Side-chain edits in a minibinder against a winged helix-turn-helix regulator

The target was a winged helix-turn-helix transcriptional regulator from the Terrabacteria group, possibly a single domain of the full protein.

Target sequence: MDPDRASDGWSVLADATRRAIVARLAEGPQAVGQLAAELPVSRSAVSQHLKILKDAGLVSEHAVGTRRIYRLNPTAVAALRDQLDTFWQRAMALYAS

The site was mostly helical, combining residues near the target's N-terminus with a largely hydrophobic stretch near its C-terminus. The binder was a 63-residue minibinder with two helices.

Starting binder sequence: MSKKAESLLKILEYSDKGIKYGKEFVKLIKSKDYDEEKVKKVKKKFKEAVEKYHEAVDDLDKQ

Backbone model:
């Protein structure tokens, strides 16, 4: 009944810390420790945010030795941009009417 | 944090605000509690957020 909620990655990005993580990952893949060193949150909190982002399809992970490396999913990011553009066009059309 | 990352944060922040105010705008114009002054205020905030988003995108493109 609520497909916008299930596919609405923008609700996941309502959290400021998750936005900061995404912005850092846009510069390149990073491990949890690298992200935690750059953000004012604990490593545990970063791991929890990354799980939320991964479950939403916005990031992917893979093991490199003993580390888990995270990166943005470019297809998912492009889909969010398309959803945002469509939303603004529809909202602006209602504004004009 | 790099200038590129700062621009991306602005893009994400104004995207969030634009979605929030846009959803509120649509909800208000569909509701029985229609209030022209409230709608006008939210509409202005939505327009401002979209403008700031585009400014941040333009800034990123210059980098």
């Amino acid at each position: 009944m609520d497909p916008d909620r299930a596919s609405d990655g923008w609700s996941v990005l309502a959290d400021a810390t998750r936005r900061a993580i995404v912005a850092r990952l846009a510069e390149g893949p990073q491990a949890v420790g690298q992200l935690a060193a750059e953000l004012p949150v604990s490593r545990s909190a970063v791991s929890q945010h990354l799980k939320i982002l991964k479950d939403a399809g916005l990031v992917s992970e893979h093991a490199v030795g003993t580390r888990r490396i995270y990166r943005l999913n470019p297809t998912a990011v492009a889909a969010l941009r398309d959803q945002l553009d469509t939303f603004w066009q529809r909202a602006m059309a209602l504004y004009a009417s | 944090m790099s200038k590129k990352a700062e621009s991306l944060l602005k893009i994400l922040e104004y995207s969030d605000k634009g979605i929030k105010y846009g959803k509120e705008f649509v909800k208000l114009i569909k509701s029985k509690d229609y209030d022209e002054e409230k709608v006008k205020k939210v509409k202005k905030k939505f327009k401002e957020a979209v403008e700031k988003y585009h400014e941040a995108v333009d800034d990123l493109d210059k980098q």

All structures and binding outcomes described here were computed, and none was measured in an assay. Each variant was made from, and compared with, the best design up to that point, termed the reference.

(1) Ser15Asn and Ile19Val, both in the binder's first helix, together gave weaker predicted binding. The former edit enlarged a polar side chain and the latter shortened a hydrophobic one. Neither the starting design nor this variant could be placed reliably on the target, so contacts could not explain the difference.

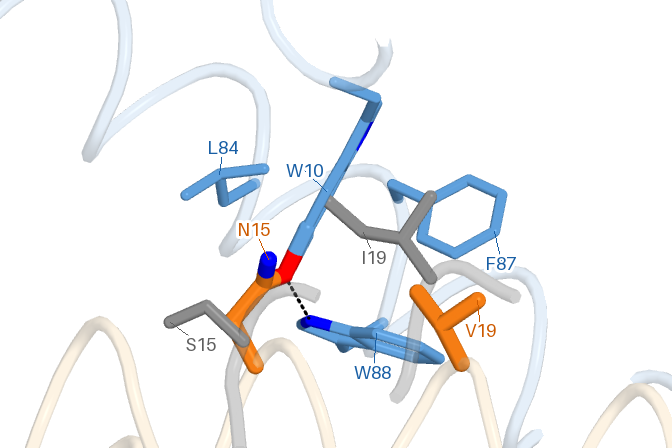
Ser15Asn and Ile19Val, with old side chains in gray, new ones in orange, and target Trp10, Leu84, Phe87 and Trp88 in blue. Here and below, any dashes link polar atoms that lie close in one sampled model; only those that persist from model to model count as bonds in the text.

(2) Tyr53Phe, in the second helix, was predicted to boost binding greatly. The binder now adopted a well-defined position, with Phe53 resting against target Leu80, Arg81 and Leu84. The edit removed only a hydroxyl group, which suggested that this patch of leucines, perhaps with the aliphatic stem of the arginine, suited a ring with no polar tip to bury. This variant became the reference.

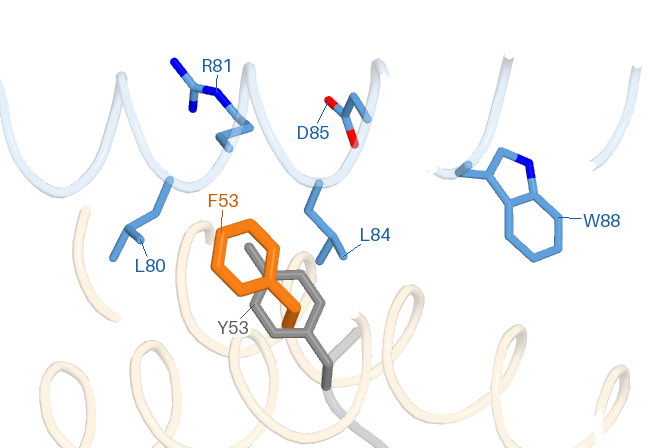
Tyr53Phe beside target Leu80, Arg81, Leu84, Asp85 and Trp88.

(3) With Gly18Phe and Ile29Leu in the first helix, predicted binding was far weaker. Binder Gly18 had lain just within reach of target Leu84 and Phe87, while Ile29 had met target Leu94 and Tyr95. The variant yielded no dependable complex. A ring in place of glycine may have crowded the interface, although altered branching at position 29 could also have contributed.

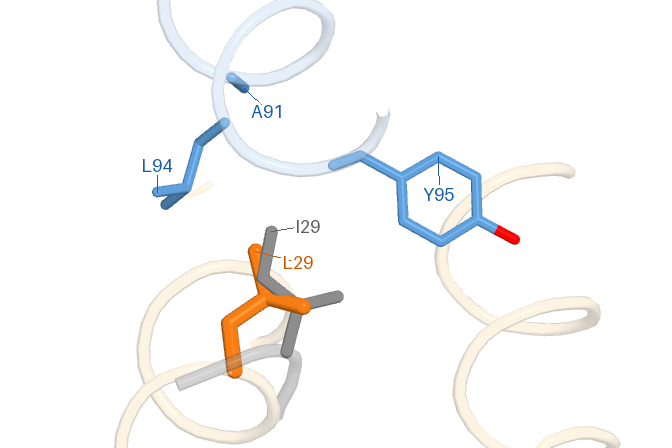
Ile29Leu, with the variant superimposed on the reference pose, near target Ala91, Leu94 and Tyr95.

(4) The second-helix edits Val39Ala and Phe46Trp were predicted to diminish binding severely. In the reference, binder Val39 contacted target Tyr95, and Phe46 lay against target Trp88, Ala91 and Met92. With one side chain shortened and the other enlarged, the binder's placement became uncertain, and neither edit could be singled out.

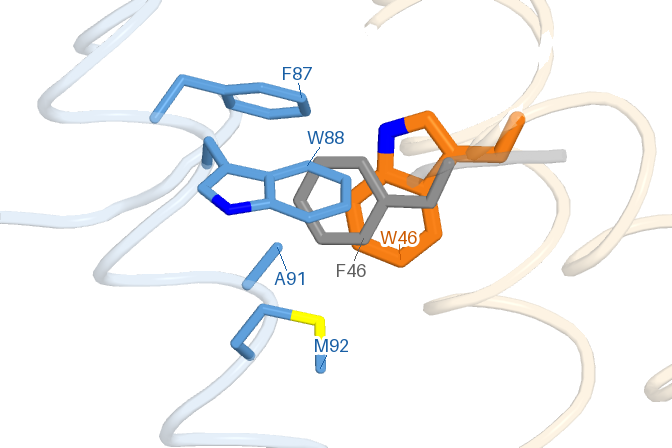
Phe46Trp with target Phe87, Trp88, Ala91 and Met92.

(5) Leu60Phe, near the end of the second helix, left predicted binding essentially unchanged. The leucine had only grazed target Val77, whereas the ring packed against it. Binder Ser2 also gained contact with target Glu27, including a backbone hydrogen bond. These additions brought no evident net benefit, and the reference was retained.

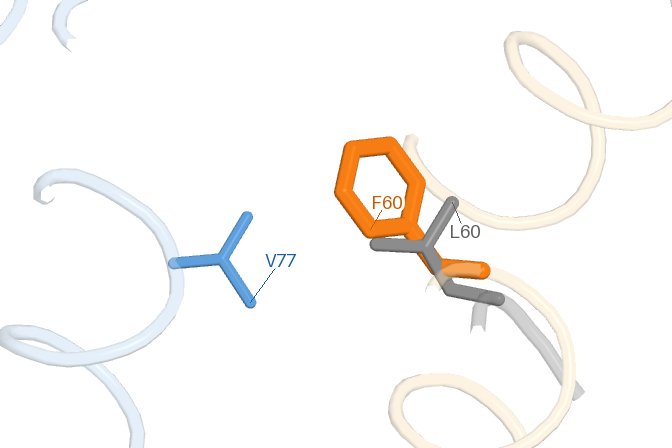
Leu60Phe next to target Val77.

(6) Predicted binding was much weaker when Lys4Gln in the first helix accompanied Lys47Leu in the second. Binder Lys4 had brushed target Ala26 and Glu27, and Lys47 had lain against target Trp88; afterwards, no reliable arrangement emerged. Lysine can offer an aromatic ring both a flexible hydrocarbon chain and a positive charge, which leucine may have failed to replace, but the two edits were not separated here.

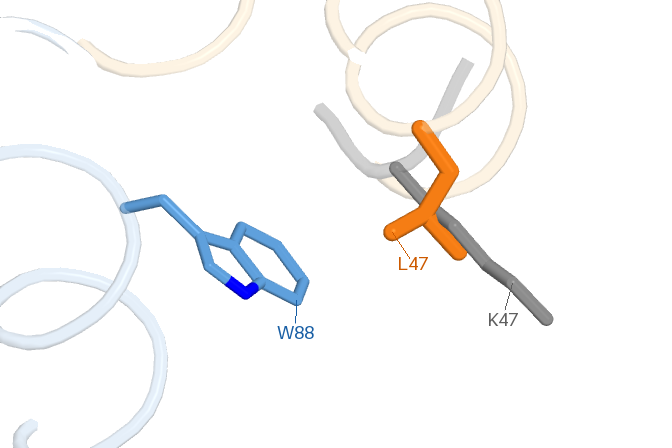
Lys47Leu alongside target Trp88.

(7) Lys4Gly alone was predicted to diminish binding. The lysine's marginal contact with target Ala26 and Glu27 gave way to no persistent contact, although binder Ile19 newly reached target Ser7. Loss of a positive charge near the glutamate, or glycine's low helix propensity, might have accounted for the decline.

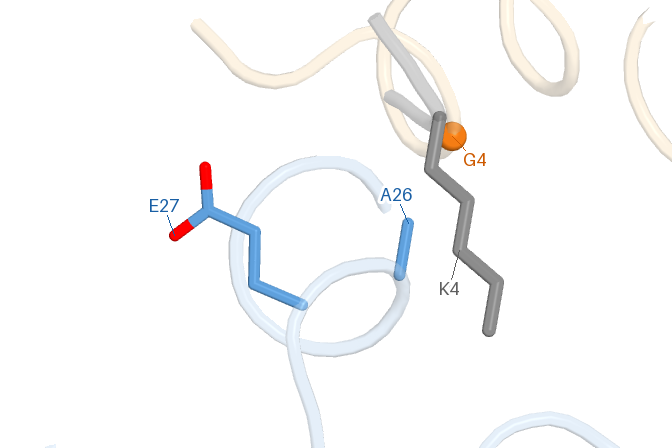
Lys4Gly near target Ala26 and Glu27.

(8) Combining Ile11Met and Ile19Val in the first helix made no appreciable difference to predicted binding. Binder Ile11 had packed against target Val77, whereas methionine only skimmed Val77 and Arg81. Binder position 19 exchanged target Leu84 and Phe87 for Trp10. Elsewhere, binder Ser2 and Leu8 gained target Glu27 and Ala23, respectively, while binder Leu12 and Phe53 lost target Leu13 and Leu80. Gains and losses may have cancelled, and neither edit was kept.

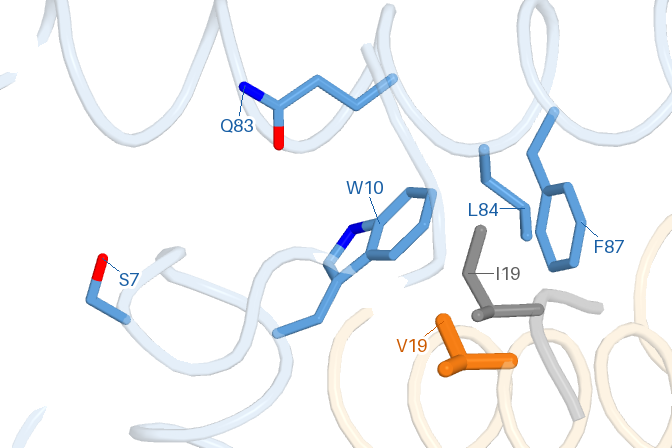
Ile19Val among target Ser7, Trp10, Gln83, Leu84 and Phe87.

(9) Phe46Leu led to weaker predicted binding. Leucine still reached target Trp88, but no longer Ala91 or Met92. Binder Val26 shifted from target Phe87 to Leu94, and binder Glu36 gained a hydrogen bond to target Tyr95. Hydrophobicity alone apparently could not substitute for the fit of the flat phenyl ring.

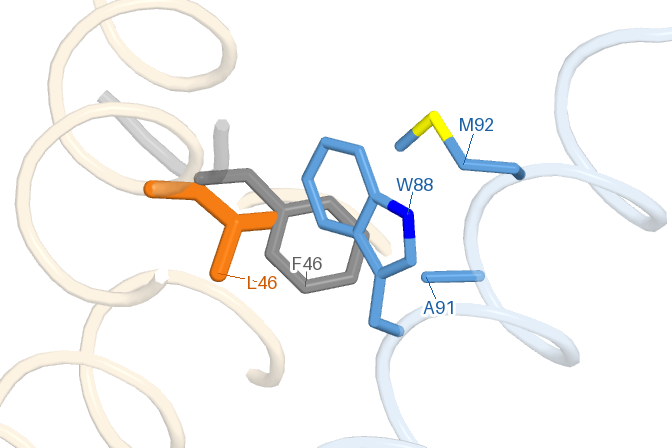
Phe46Leu beside target Trp88, Ala91 and Met92.

(10) Gly22Phe in the first helix and Phe46Lys in the second were together predicted to diminish binding sharply. Binder Gly22 had made glancing contact with target Phe87, but the variant had no trustworthy placement. Added bulk at position 22 and a charge facing target Trp88, Ala91 and Met92 were both plausible causes.

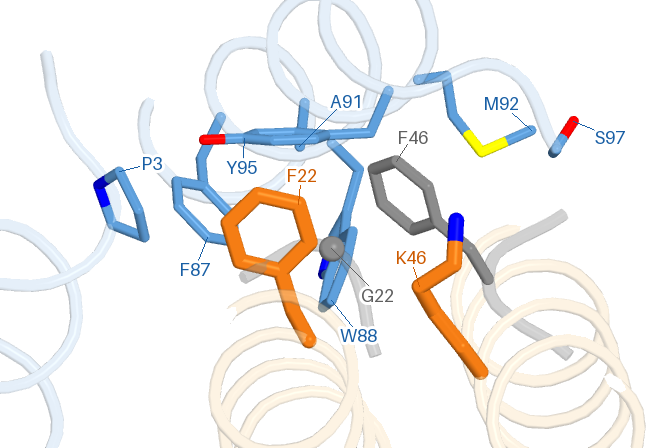
Gly22Phe and Phe46Lys with target residues including Phe87, Trp88, Ala91, Met92 and Tyr95.

(11) For Phe46Tyr, predicted binding was far weaker. The ring kept target Trp88 but exchanged Ala91 and Met92 for Leu84. Binder Phe25 and Lys43 also met target Trp88, and binder Glu36 hydrogen-bonded to target Tyr95, while binder Ile11, Val26 and Lys43 lost target Val77, Phe87 and Tyr95, respectively. So wide a rearrangement suggested that the original packing could not accommodate the hydroxyl.

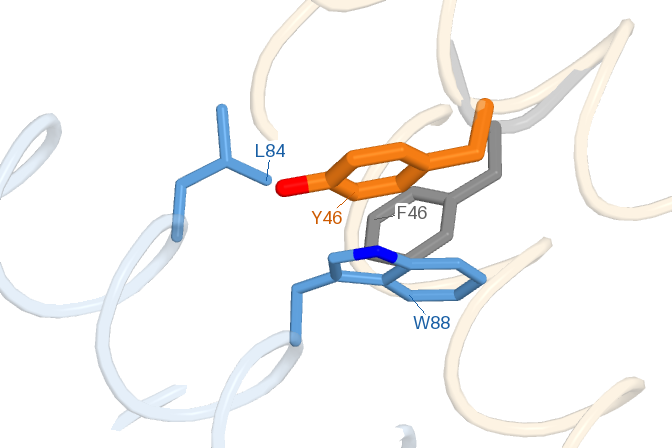
Phe46Tyr, with the reference binder superimposed on the variant's pose, near target Leu84 and Trp88.

(12) Pairing Lys4Trp with Phe46Leu was predicted to diminish binding greatly. The original side chains had been near target Glu27 and Trp88, respectively, but the new contacts could not be assigned with confidence. Since Phe46Leu alone had cost less, the bulky, uncharged tryptophan probably added to the loss.

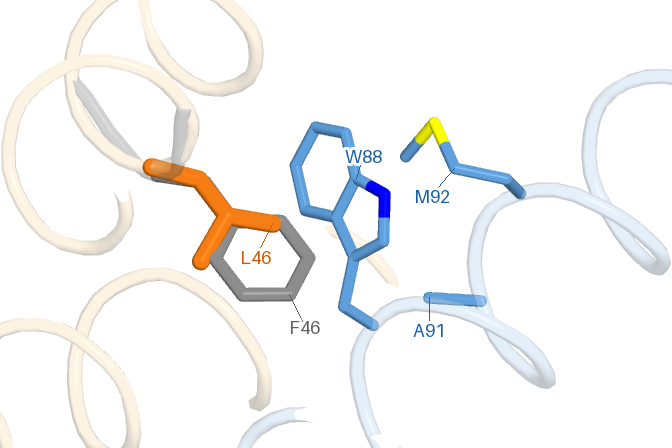
Phe46Leu, with the variant superimposed on the reference pose, beside target Trp88, Ala91 and Met92.

(13) Phe25Leu, in the first helix, made predicted binding much weaker. The phenylalanine had spanned target Ala91, Met92 and Tyr95, and with leucine the complex was no longer well defined. Binder Phe25 and Phe46 approached the same patch from different helices, and a smaller side chain may have left a gap in this shared cluster.

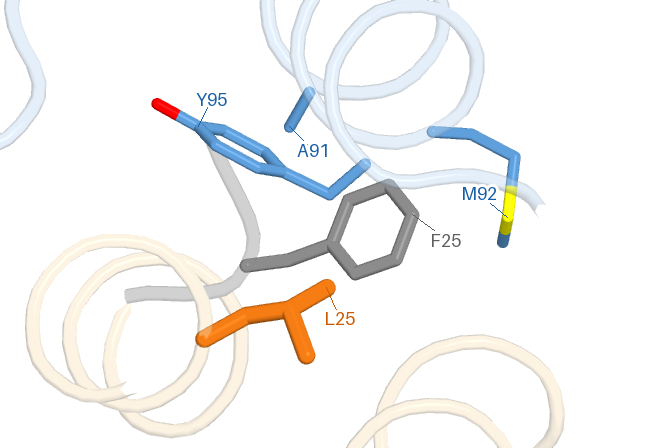
Phe25Leu with target Ala91, Met92 and Tyr95.

(14) Phe46Ile was predicted to diminish binding steeply. No credible arrangement replaced the ring's packing against target Trp88, Ala91 and Met92. Isoleucine fared worse than its isomer leucine, which pointed to shape: branching close to the backbone may have suited the helix or the patch poorly.

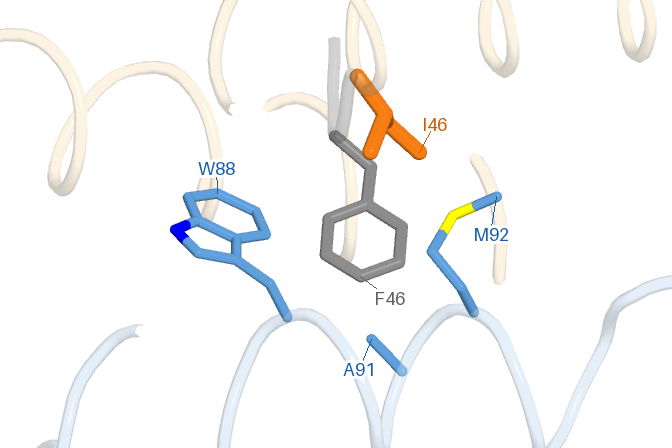
Phe46Ile near target Trp88, Ala91 and Met92.

(15) With Leu8Ala in the first helix, predicted binding was stronger. The leucine had pressed against target Val22 and Leu72, whereas alanine made only light contact with target Ala26 and Leu72. Neighbouring binder Leu9 gained target Arg19, so removing bulk may have let the helix settle more favorably. The new reference carried Leu8Ala and Tyr53Phe.

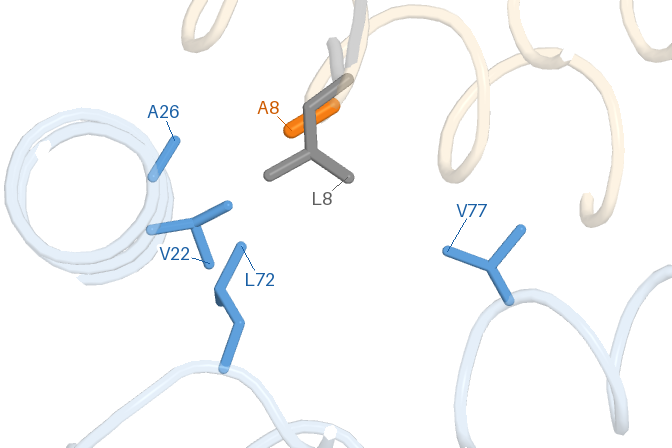
Leu8Ala among target Val22, Ala26, Leu72 and Val77.

(16) Phe25Tyr resulted in far weaker predicted binding. Like phenylalanine, tyrosine contacted target Ala91, Met92 and Tyr95; meanwhile binder Lys43 lost target Tyr95, and binder Ser2 gained target Glu27. These modest changes did not explain so large a decline. One possibility was the cost of burying a hydroxyl without a hydrogen-bonding partner.

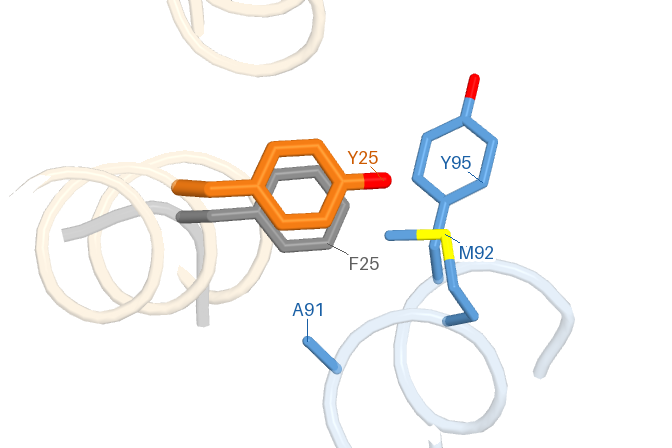
Phe25Tyr beside target Ala91, Met92 and Tyr95.

(17) Phe46Ala and Val57Ile, both in the second helix, were predicted to diminish binding. Alanine retained target Trp88 but lost Ala91 and Met92, while isoleucine added target Arg81 to the existing Val77 contact. Binder Val50 gained target Trp88, and binder Ile11 and Val26 lost target Val77 and Phe87, respectively. The decline was milder than with Phe46Ile or Phe46Tyr, perhaps because a cavity was easier to tolerate than a misfitting side chain, or because Val57Ile compensated.

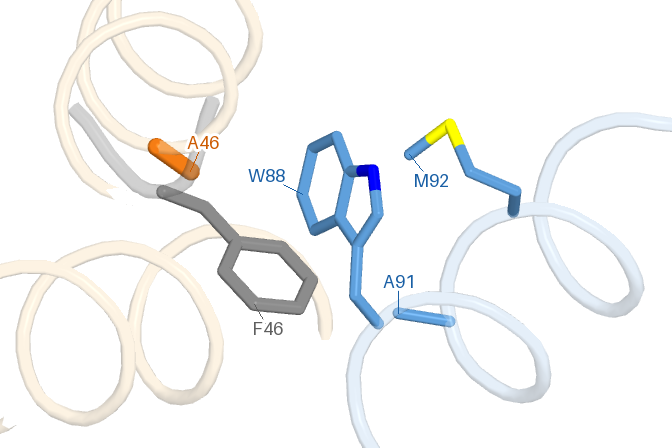
Phe46Ala with target Trp88, Ala91 and Met92.

(18) Leu12Gly in the first helix and Leu60Phe in the second were predicted to boost binding greatly. Binder Leu12 had rested against target Leu13, Val22 and Leu58, whereas glycine only brushed target Leu13 and Arg19. Binder Phe60 made fuller contact with target Val77 than leucine had. Binder Ser2 and Ala5 gained target Glu27, with a backbone hydrogen bond in the case of Ser2. Leu60Phe alone had been neutral on an earlier reference, so reduced bulk at position 12 may have been decisive, by itself or with the ring, although Leu12Gly was never examined alone. Both edits were kept.

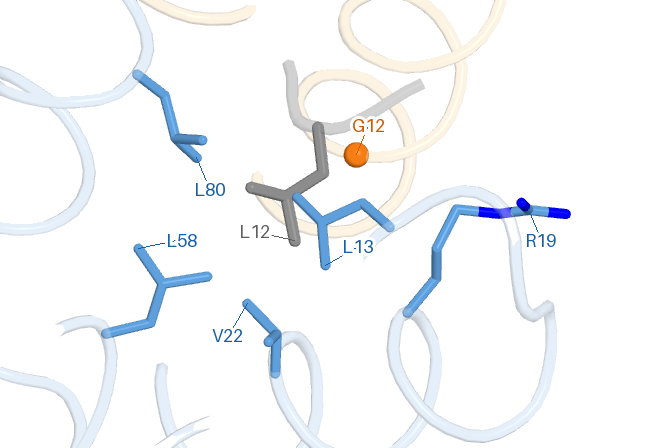
Leu12Gly among target Leu13, Arg19, Val22, Leu58 and Leu80.

The best design overall combined Leu8Ala, Leu12Gly, Tyr53Phe and Leu60Phe. Its predicted binding was far stronger than that of the starting design, and its interface was modelled with confidence.

Final binder sequence: MSKKAESALKIGEYSDKGIKYGKEFVKLIKSKDYDEEKVKKVKKKFKEAVEKFHEAVDDFDKQ

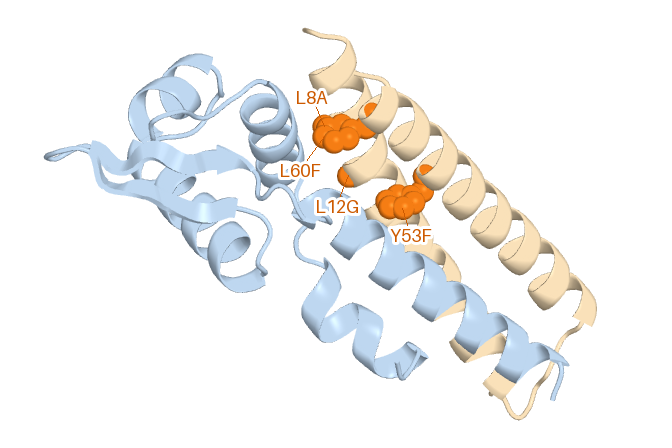
The whole final complex, with the target in pale blue, the binder in pale orange and side chains that differ from the start as orange spheres.

Taken together, the predictions favored an interface built on phenylalanines at binder positions 25, 46 and 53. In the final model, Phe25 covered target Ala91, Met92 and Tyr95; Phe46 covered target Phe87, Trp88, Ala91 and Met92; and Phe53 covered target Leu80, Arg81 and Leu84. Tyrosine was strongly disfavored at each position, and no aliphatic replacement tried at 25 or 46 matched the ring. Around this core, binder Ile29 and Val39 met target Tyr95, and binder Ile11, Val57 and Phe60 met target Val77. Binder Asp16 formed a salt bridge with target Arg19, and binder Glu36 and His54 hydrogen-bonded to target Tyr95 and Asp85, although no edit probed these polar residues.

Toward the binder's N-terminus, the predictions favored small side chains facing the target: alanine at position 8 and, at least alongside Phe60, glycine at 12. That preference did not extend to position 4, where lysine was favored over glycine. The predictions also argued, from paired edits only, against bulky rings at binder positions 18 and 22 and against replacing Lys47 with leucine. The favored binder thus offered plain phenyl rings to the target's C-terminal hydrophobic surface and avoided bulk opposite target Val22.